A nanobody against a LuxR family transcriptional regulator

The target is a LuxR family transcriptional regulator from Pseudomonadota: MKSDSAIFSFIENFPTSASLKTADTGKYIANNIHNSIQFGIKNPKDLEGLTIQDVKFNQKDWGIRYAQLIQDLDRSARENKSHVMGRHQFLDDCGEAQVEEMIKFPILGSRGNILGIVTYRNDITRTLPPIEIYRLNRGFYGASESINRVLIYFGIEKYFFAPLTDAQIQFFC

The starting nanobody, numbered sequentially along its chain: QLQLVESGGGLVQAGGSMRLSCAASVNTDGLRMGWHRQAPGKQRELVAMINYERTNYADSVKGRFTISRDNTKNTVYLQMNSLKVEDTAVYYCAASGYFAGSIYWGQGTQVTVSS

Here is the predicted structure of the unmutated complex.
Amino acid sequence: MKSDSAIFSFIENFPTSASLKTADTGKYIANNIHNSIQFGIKNPKDLEGLTIQDVKFNQKDWGIRYAQLIQDLDRSARENKSHVMGRHQFLDDCGEAQVEEMIKFPILGSRGNILGIVTYRNDITRTLPPIEIYRLNRGFYGASESINRVLIYFGIEKYFFAPLTDAQIQFFC
Amino acid sequence: QLQLVESGGGLVQAGGSMRLSCAASVNTDGLRMGWHRQAPGKQRELVAMINYERTNYADSVKGRFTISRDNTKNTVYLQMNSLKVEDTAVYYCAASGYFAGSIYWGQGTQVTVSS
Repeated sequence: MKSDSAIFSFIENFPTSASLKTADTGKYIANNIHNSIQFGIKNPKDLEGLTIQDVKFNQKDWGIRYAQLIQDLDRSARENKSHVMGRHQFLDDCGEAQVEEMIKFPILGSRGNILGIVTYRNDITRTLPPIEIYRLNRGFYGASESINRVLIYFGIEKYFFAPLTDAQIQFFC
Repeated sequence: QLQLVESGGGLVQAGGSMRLSCAASVNTDGLRMGWHRQAPGKQRELVAMINYERTNYADSVKGRFTISRDNTKNTVYLQMNSLKVEDTAVYYCAASGYFAGSIYWGQGTQVTVSS
């Protein structure tokens, strides 16, 4: 597809992370600035022709598993010619637990052939109530640490524990 | 490319106040944003960070500096009160995503506090 087509404009202007990739090999055709920032890529064009396997995640073992999951979701969307949705939990580079919602769907041509796979992602962590933030942290931390992180996340830790220092929270990792 | 443009620096007398601004070329909601500073001959240090609604400060500026965000303007602010000569530095806006490690830097704005 040409860079001035409607799909390229849609990807570029989408308000959260969005990308388009080849259905067969998972090579990026396009992505927007939001996607490139999250992948640590300064120019969106530098992702073109690469795959998710080429992204250098801060957490290497997690990154390998994430890339495999992405490829499995791409295959599912391709084989079923239908959208897939998933939620993915991860630690950011500061150790803060996050959850994103991802949608992948094929772009079909007039003959029903797959032209590519669109992906967009949305961080839904801030929409979660306290119990779900606790459960999110329990995927990465023990119970005591998870309680502490929930209290910090909602800014109420001083009502239950001695105050945490800024060193314990870490500045900009 | 993400662009961060700082403004609001300049000369101020000790005890004075100043507000720095960092205009981003994209919506800052969903980005970790912060301010660093570098005094002559010293290493760059984190001053303040905002991550969603959470704010964190270096001990040397707590109670004097406030970071805030206006998502309608894609802008992050650093309000600096009770300025001291040791606050003299180039102040840099910084941004990052959450799972791959590049930090995006502004060009910096000079803050000079005179006695």

Every structure and outcome here reflects a computed view of the interface, not a laboratory measurement.

In round one, R32K in CDR1 with S96K in CDR3 is predicted to enhance affinity. Binder Lys32 keeps the arginine's salt bridges to target Asp92 and Asp93. Binder Ser96 only grazes target Phe172, whereas Lys96 rests against the ring and adds a salt bridge to Asp93. Another positive charge plausibly suits this acidic patch, though the pairing obscures each mutation's share. Both enter the running best.

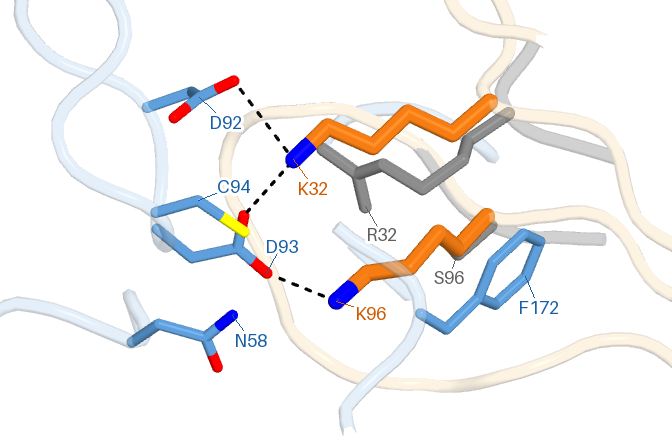
R32K and S96K near target Asp92, Asp93 and Phe172, with old side chains gray, new ones orange and target residues blue. Dashes in these pictures mark polar contacts in a single prediction; the text counts only contacts that most of the models share.

In round two, A94E with G97D is predicted to weaken binding greatly. In the binder's CDR3, Ala94 lies against target Phe172, and Gly97 skims target Ile37 and Gln38. The variant cannot be placed reliably, so its contacts are unknown. Carboxylates may be too large or too costly to bury here.

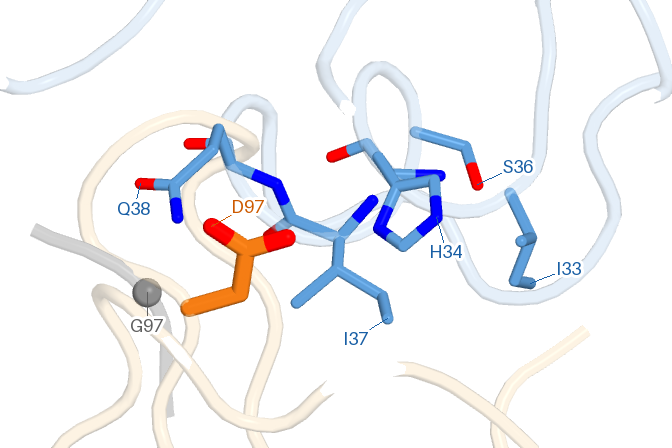
G97D laid onto the earlier design's pose, near target Ile37 and Gln38.

The M49W and Y57D variant looks, as modelled, like neither a better nor a worse binder than the running best. In CDR2, Trp49 trades methionine's contacts with target Phe172 and Cys173 for one with Phe171, while Asp57 gives up a marginal touch on target Ile169. One hydrophobic contact may substitute for another. Neither mutation is kept.

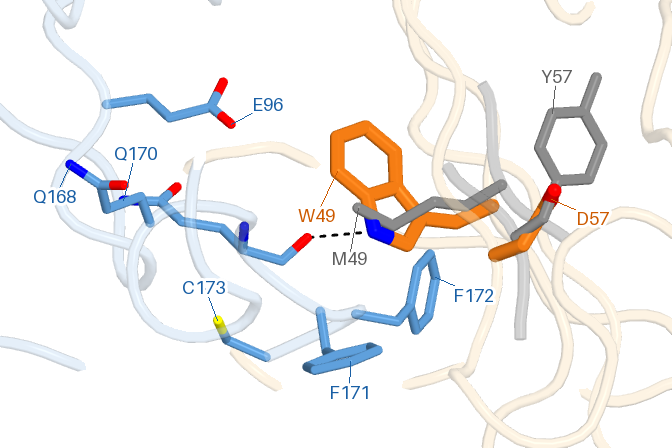
M49W and Y57D with target Phe171, Phe172 and Cys173.

Round four tries K96T: predicted binding deteriorates. Threonine still meets target Phe172 but cannot form the salt bridge to Asp93, and binder Leu46 loses contact with Phe172. This single change suggests that lysine's charge and reach matter beyond its packing, and Lys96 stays.

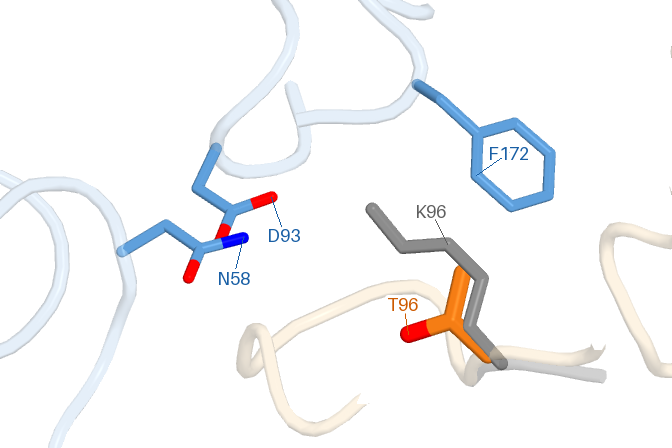
K96T with target Asn58, Asp93 and Phe172.

The variant carrying A95D and K96E is computed to have far lower affinity. Binder Ala95 sits at the edge of target Phe172, and Lys96 pairs with target Asp93. The variant yields no dependable binding arrangement. Repulsion between the new acids and the target's aspartates is a likely cause, and both mutations are dropped.

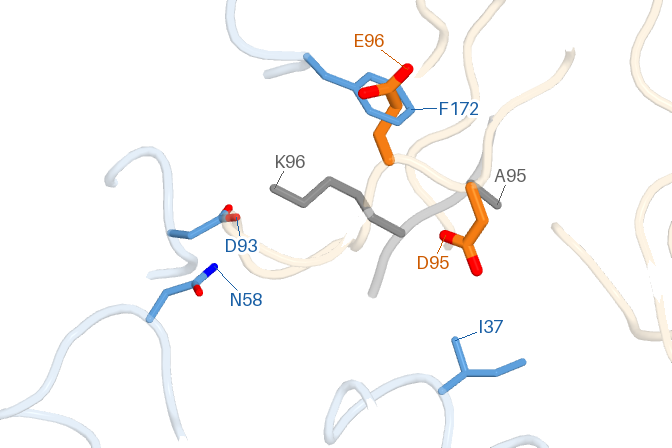
A95D and K96E laid onto the earlier design's pose, near target Asp93 and Phe172.

In round six, Y104P is predicted to leave binding about the same. At the end of CDR3, proline keeps tyrosine's contact with target Lys42 but loses the packing on Ile37 and the hydrogen bond to the Ile41 backbone. The nanobody shifts, shedding some contacts while its Asn27 and Leu31 reach target His34, which may compensate. Tyr104 stays.

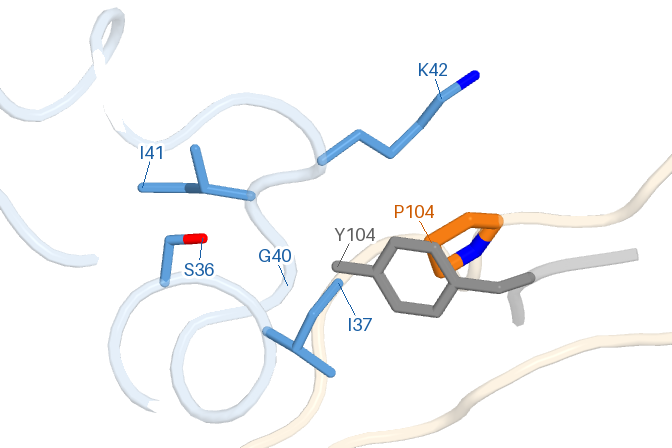
Y104P with target Ile37, Ile41 and Lys42.

The D29I and Y57F variant looks level with the running best in predicted binding. In CDR1, Ile29 forfeits the aspartate's salt bridge to target Arg126, and neither it nor binder Phe57 finds a stable partner. New hydrogen bonds from binder Asn27 to target Pro15 and His34 may offset the loss. The pair is not carried forward.

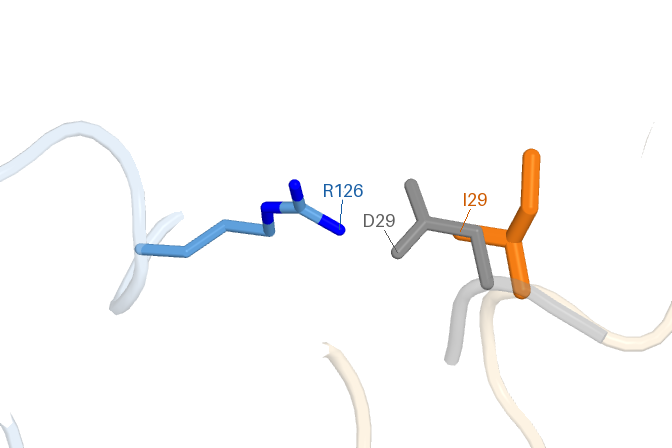
D29I with target Arg126.

Round eight pairs A94Y with K96N: predicted binding deteriorates sharply, and no trustworthy pose emerges. Tyrosine adds bulk where binder Ala94 meets target Phe172, and asparagine removes the charge that pairs with target Asp93. Either or both could be responsible, and the running best stands.

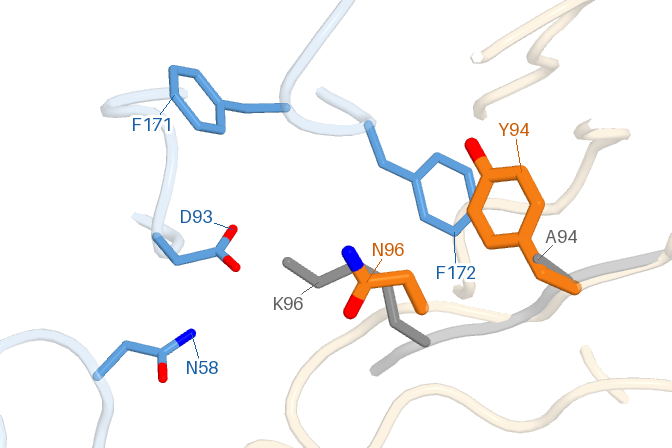
A94Y and K96N laid onto the earlier design's pose, near target Asp93 and Phe172.

Variant G30D is predicted to enhance affinity greatly. This CDR1 position keeps its backbone hydrogen bond to target Gln38 and gains a side chain that hydrogen-bonds to His34 on the same helix. Binder Lys32 and Met49 also gain contacts with target Phe171, and binder Phe99 pairs backbones with Gln38, although binder Leu46 and Arg54 lose some packing. The short polar side chain may help seat the neighbouring loops. G30D joins the running best.

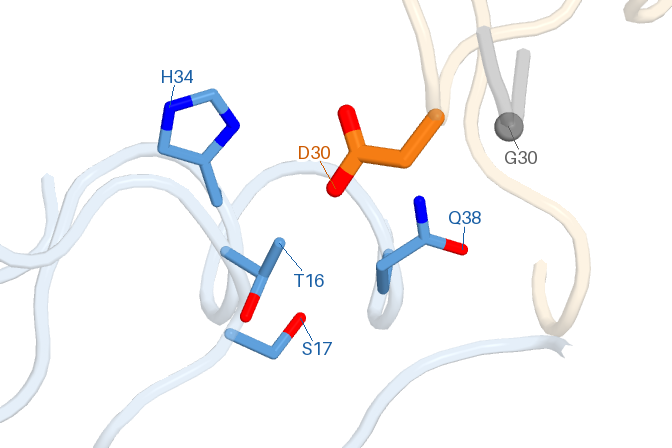
G30D with target His34 and Gln38.

In round ten, G97A is predicted to weaken binding severely. The added methyl presses on target Ile37 and Gln38, which glycine only brushes. Despite some new contacts nearby, three binder links disappear: Asp30 to target His34, Lys32 to target Asp93, and Phe99 to the target Gln38 backbone. CDR3 seems to need glycine's small size or backbone freedom here, and Gly97 stays.

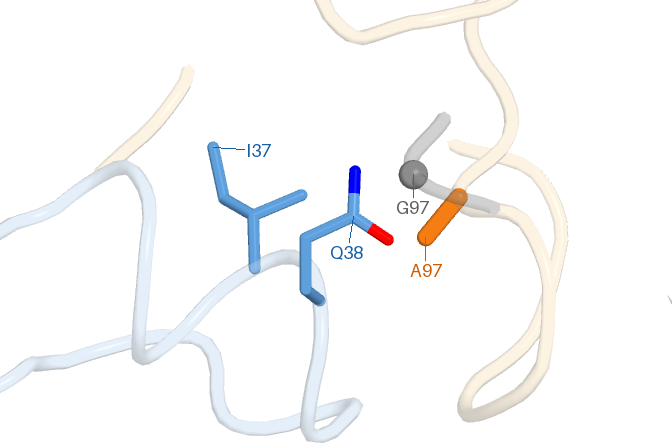
G97A with target Ile37 and Gln38.

The Y98H and A100G variant looks comparable to the running best in modelled affinity. In CDR3, His98 preserves tyrosine's contacts with target Gln38, Asp92 and Asp93 and adds a hydrogen bond to Gln38. Binder Gly100 loses alanine's packing against target Phe39. Gain and loss may cancel, and the pair is set aside.

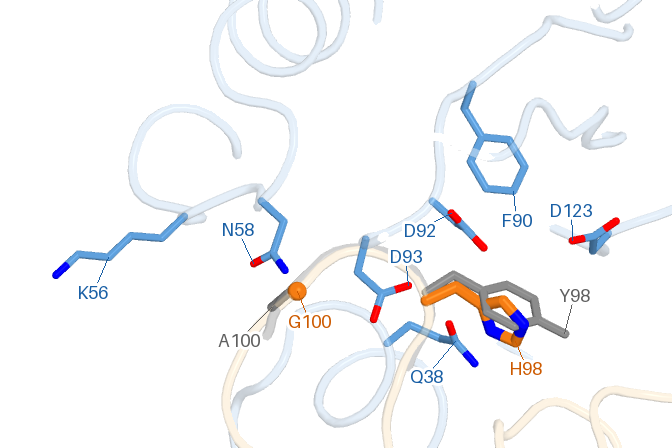
Y98H and A100G with target Gln38, Asp92 and Asp93.

Round twelve combines M49F and N56Y in CDR2: predicted binding falls far below the running best. Methionine spans target Phe171 and Phe172, but phenylalanine meets only Phe172. Binder Tyr56 loses asparagine's faint touch on target Ile169. Hydrogen bonds from binder Asp30, Tyr98 and Phe99 also vanish, suggesting that the added bulk disturbs the wider fit. Both mutations are discarded.

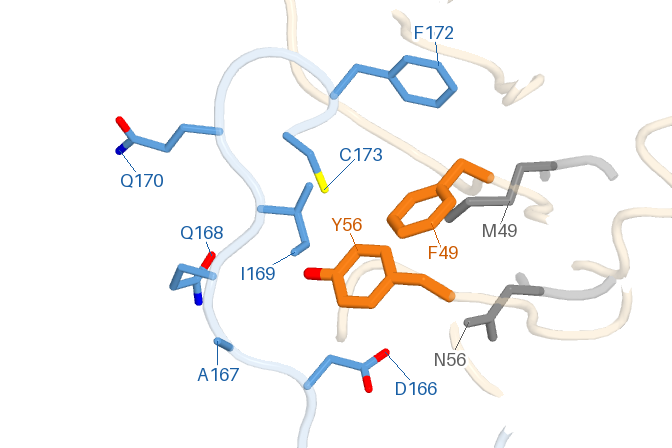
M49F and N56Y with target Ile169, Phe172 and Cys173.

The variant with K32N and N56R is computed to have much lower affinity. Binder Asn32, short and neutral, loses the salt bridges to target Asp92 and Asp93 and the hold on Phe171 and Phe172. Binder Arg56 gains a salt bridge to target Glu96 and packs against Ile169, apparently too little to compensate, though neither mutation is tested alone. The running best is unchanged.

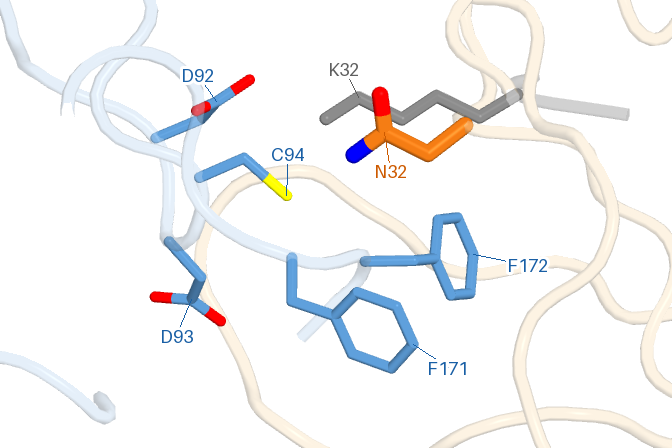
K32N with target Asp92, Asp93, Phe171 and Phe172.

In round fourteen, N56Q with F99Q is predicted to leave binding essentially unchanged. Binder Gln56, like asparagine, hardly reaches target Ile169. Binder Phe99 lies in an aromatic cluster that includes target Phe39, Phe57, Trp62, Tyr66 and Phe90. Glutamine still meets the three phenylalanines and hydrogen-bonds to the backbones of target Asn58 and Leu91. These and new polar contacts elsewhere may balance the losses, which include both hydrogen bonds of binder Asp30. Neither mutation is retained.

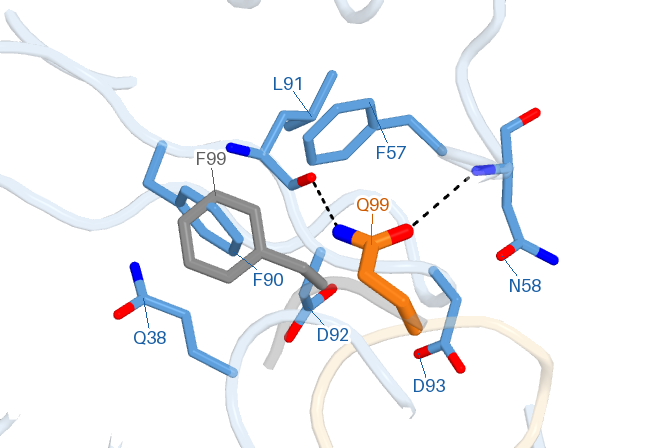
F99Q with target Phe57, Asn58, Phe90 and Leu91.

The Y98H and S102L variant looks, in prediction, like a better binder than the running best. Binder His98 again adds a hydrogen bond to target Gln38. Further along CDR3, Leu102 keeps serine's contact with target Gly40 and extends to Lys42, which binder Tyr104 releases. Leucine plausibly suits the lysine's hydrocarbon stem, but neither mutation appears alone, so the credit belongs to the pair. Both are carried forward.

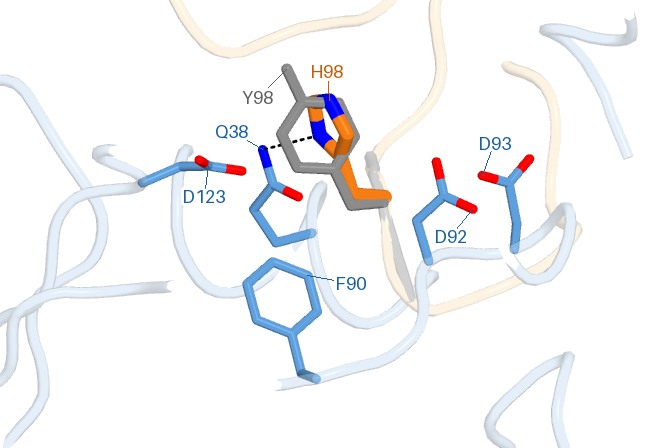
Y98H with target Gln38, Asp92 and Asp93.

Round sixteen brings D30Y with E53A: predicted binding deteriorates. Binder Tyr30 still hydrogen-bonds to target His34 and lies against His34 and Gln38, but loses the backbone bond to Gln38. In CDR2, Ala53 exchanges a salt bridge with target Arg126 for contact with Phe154. Binder Lys32 and Met49 also let go of target Phe171. These losses seem to outweigh the new contacts, and the pair is dropped.

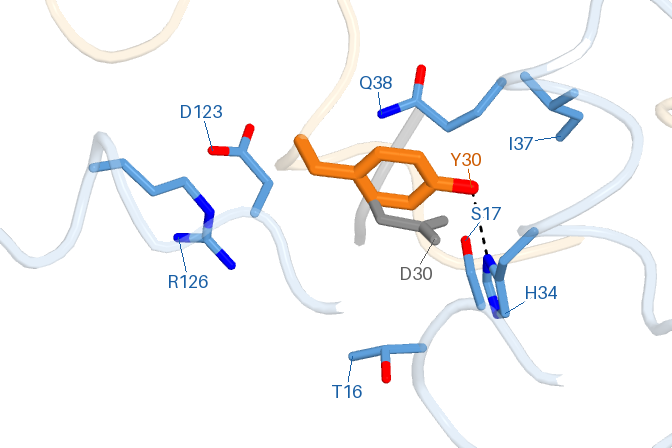
D30Y with target His34 and Gln38.

The best design overall carries G30D, R32K, S96K, Y98H and S102L. It is predicted to bind far better than the start, with a confidently modelled interface.

Its sequence is: QLQLVESGGGLVQAGGSMRLSCAASVNTDDLKMGWHRQAPGKQRELVAMINYERTNYADSVKGRFTISRDNTKNTVYLQMNSLKVEDTAVYYCAAKGHFAGLIYWGQGTQVTVSS

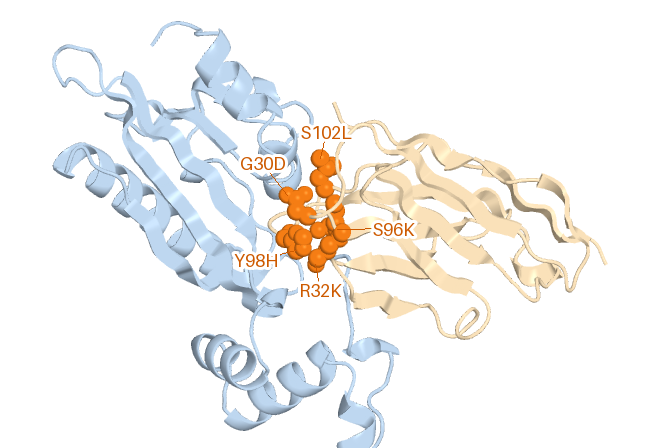
The final complex, with the target pale blue, the binder pale orange and side chains that differ from the start as orange spheres.

Against this target, the predictions favor positive side chains at binder positions 32 and 96, where lysines pair with the target's Asp92 and Asp93 patch while resting on Phe172. Along the target's His34 to Gln38 helix, they favor aspartate at binder position 30 and glycine at 97. Binder His98 and Leu102 are favored together, one hydrogen-bonding to target Gln38 and the other packing against Lys42. Flexible Met49 on the binder covers target Phe171 and Phe172, and binder Phe99 occupies the aromatic cluster, although variants containing Trp49 or Gln99 are tolerated.

The predictions argue against even a methyl at binder position 97 and against removing the charge at 96. On the less specific evidence of paired mutations, they also disfavor a neutral residue at 32, bulk at 94, and acidic side chains from 94 to 97.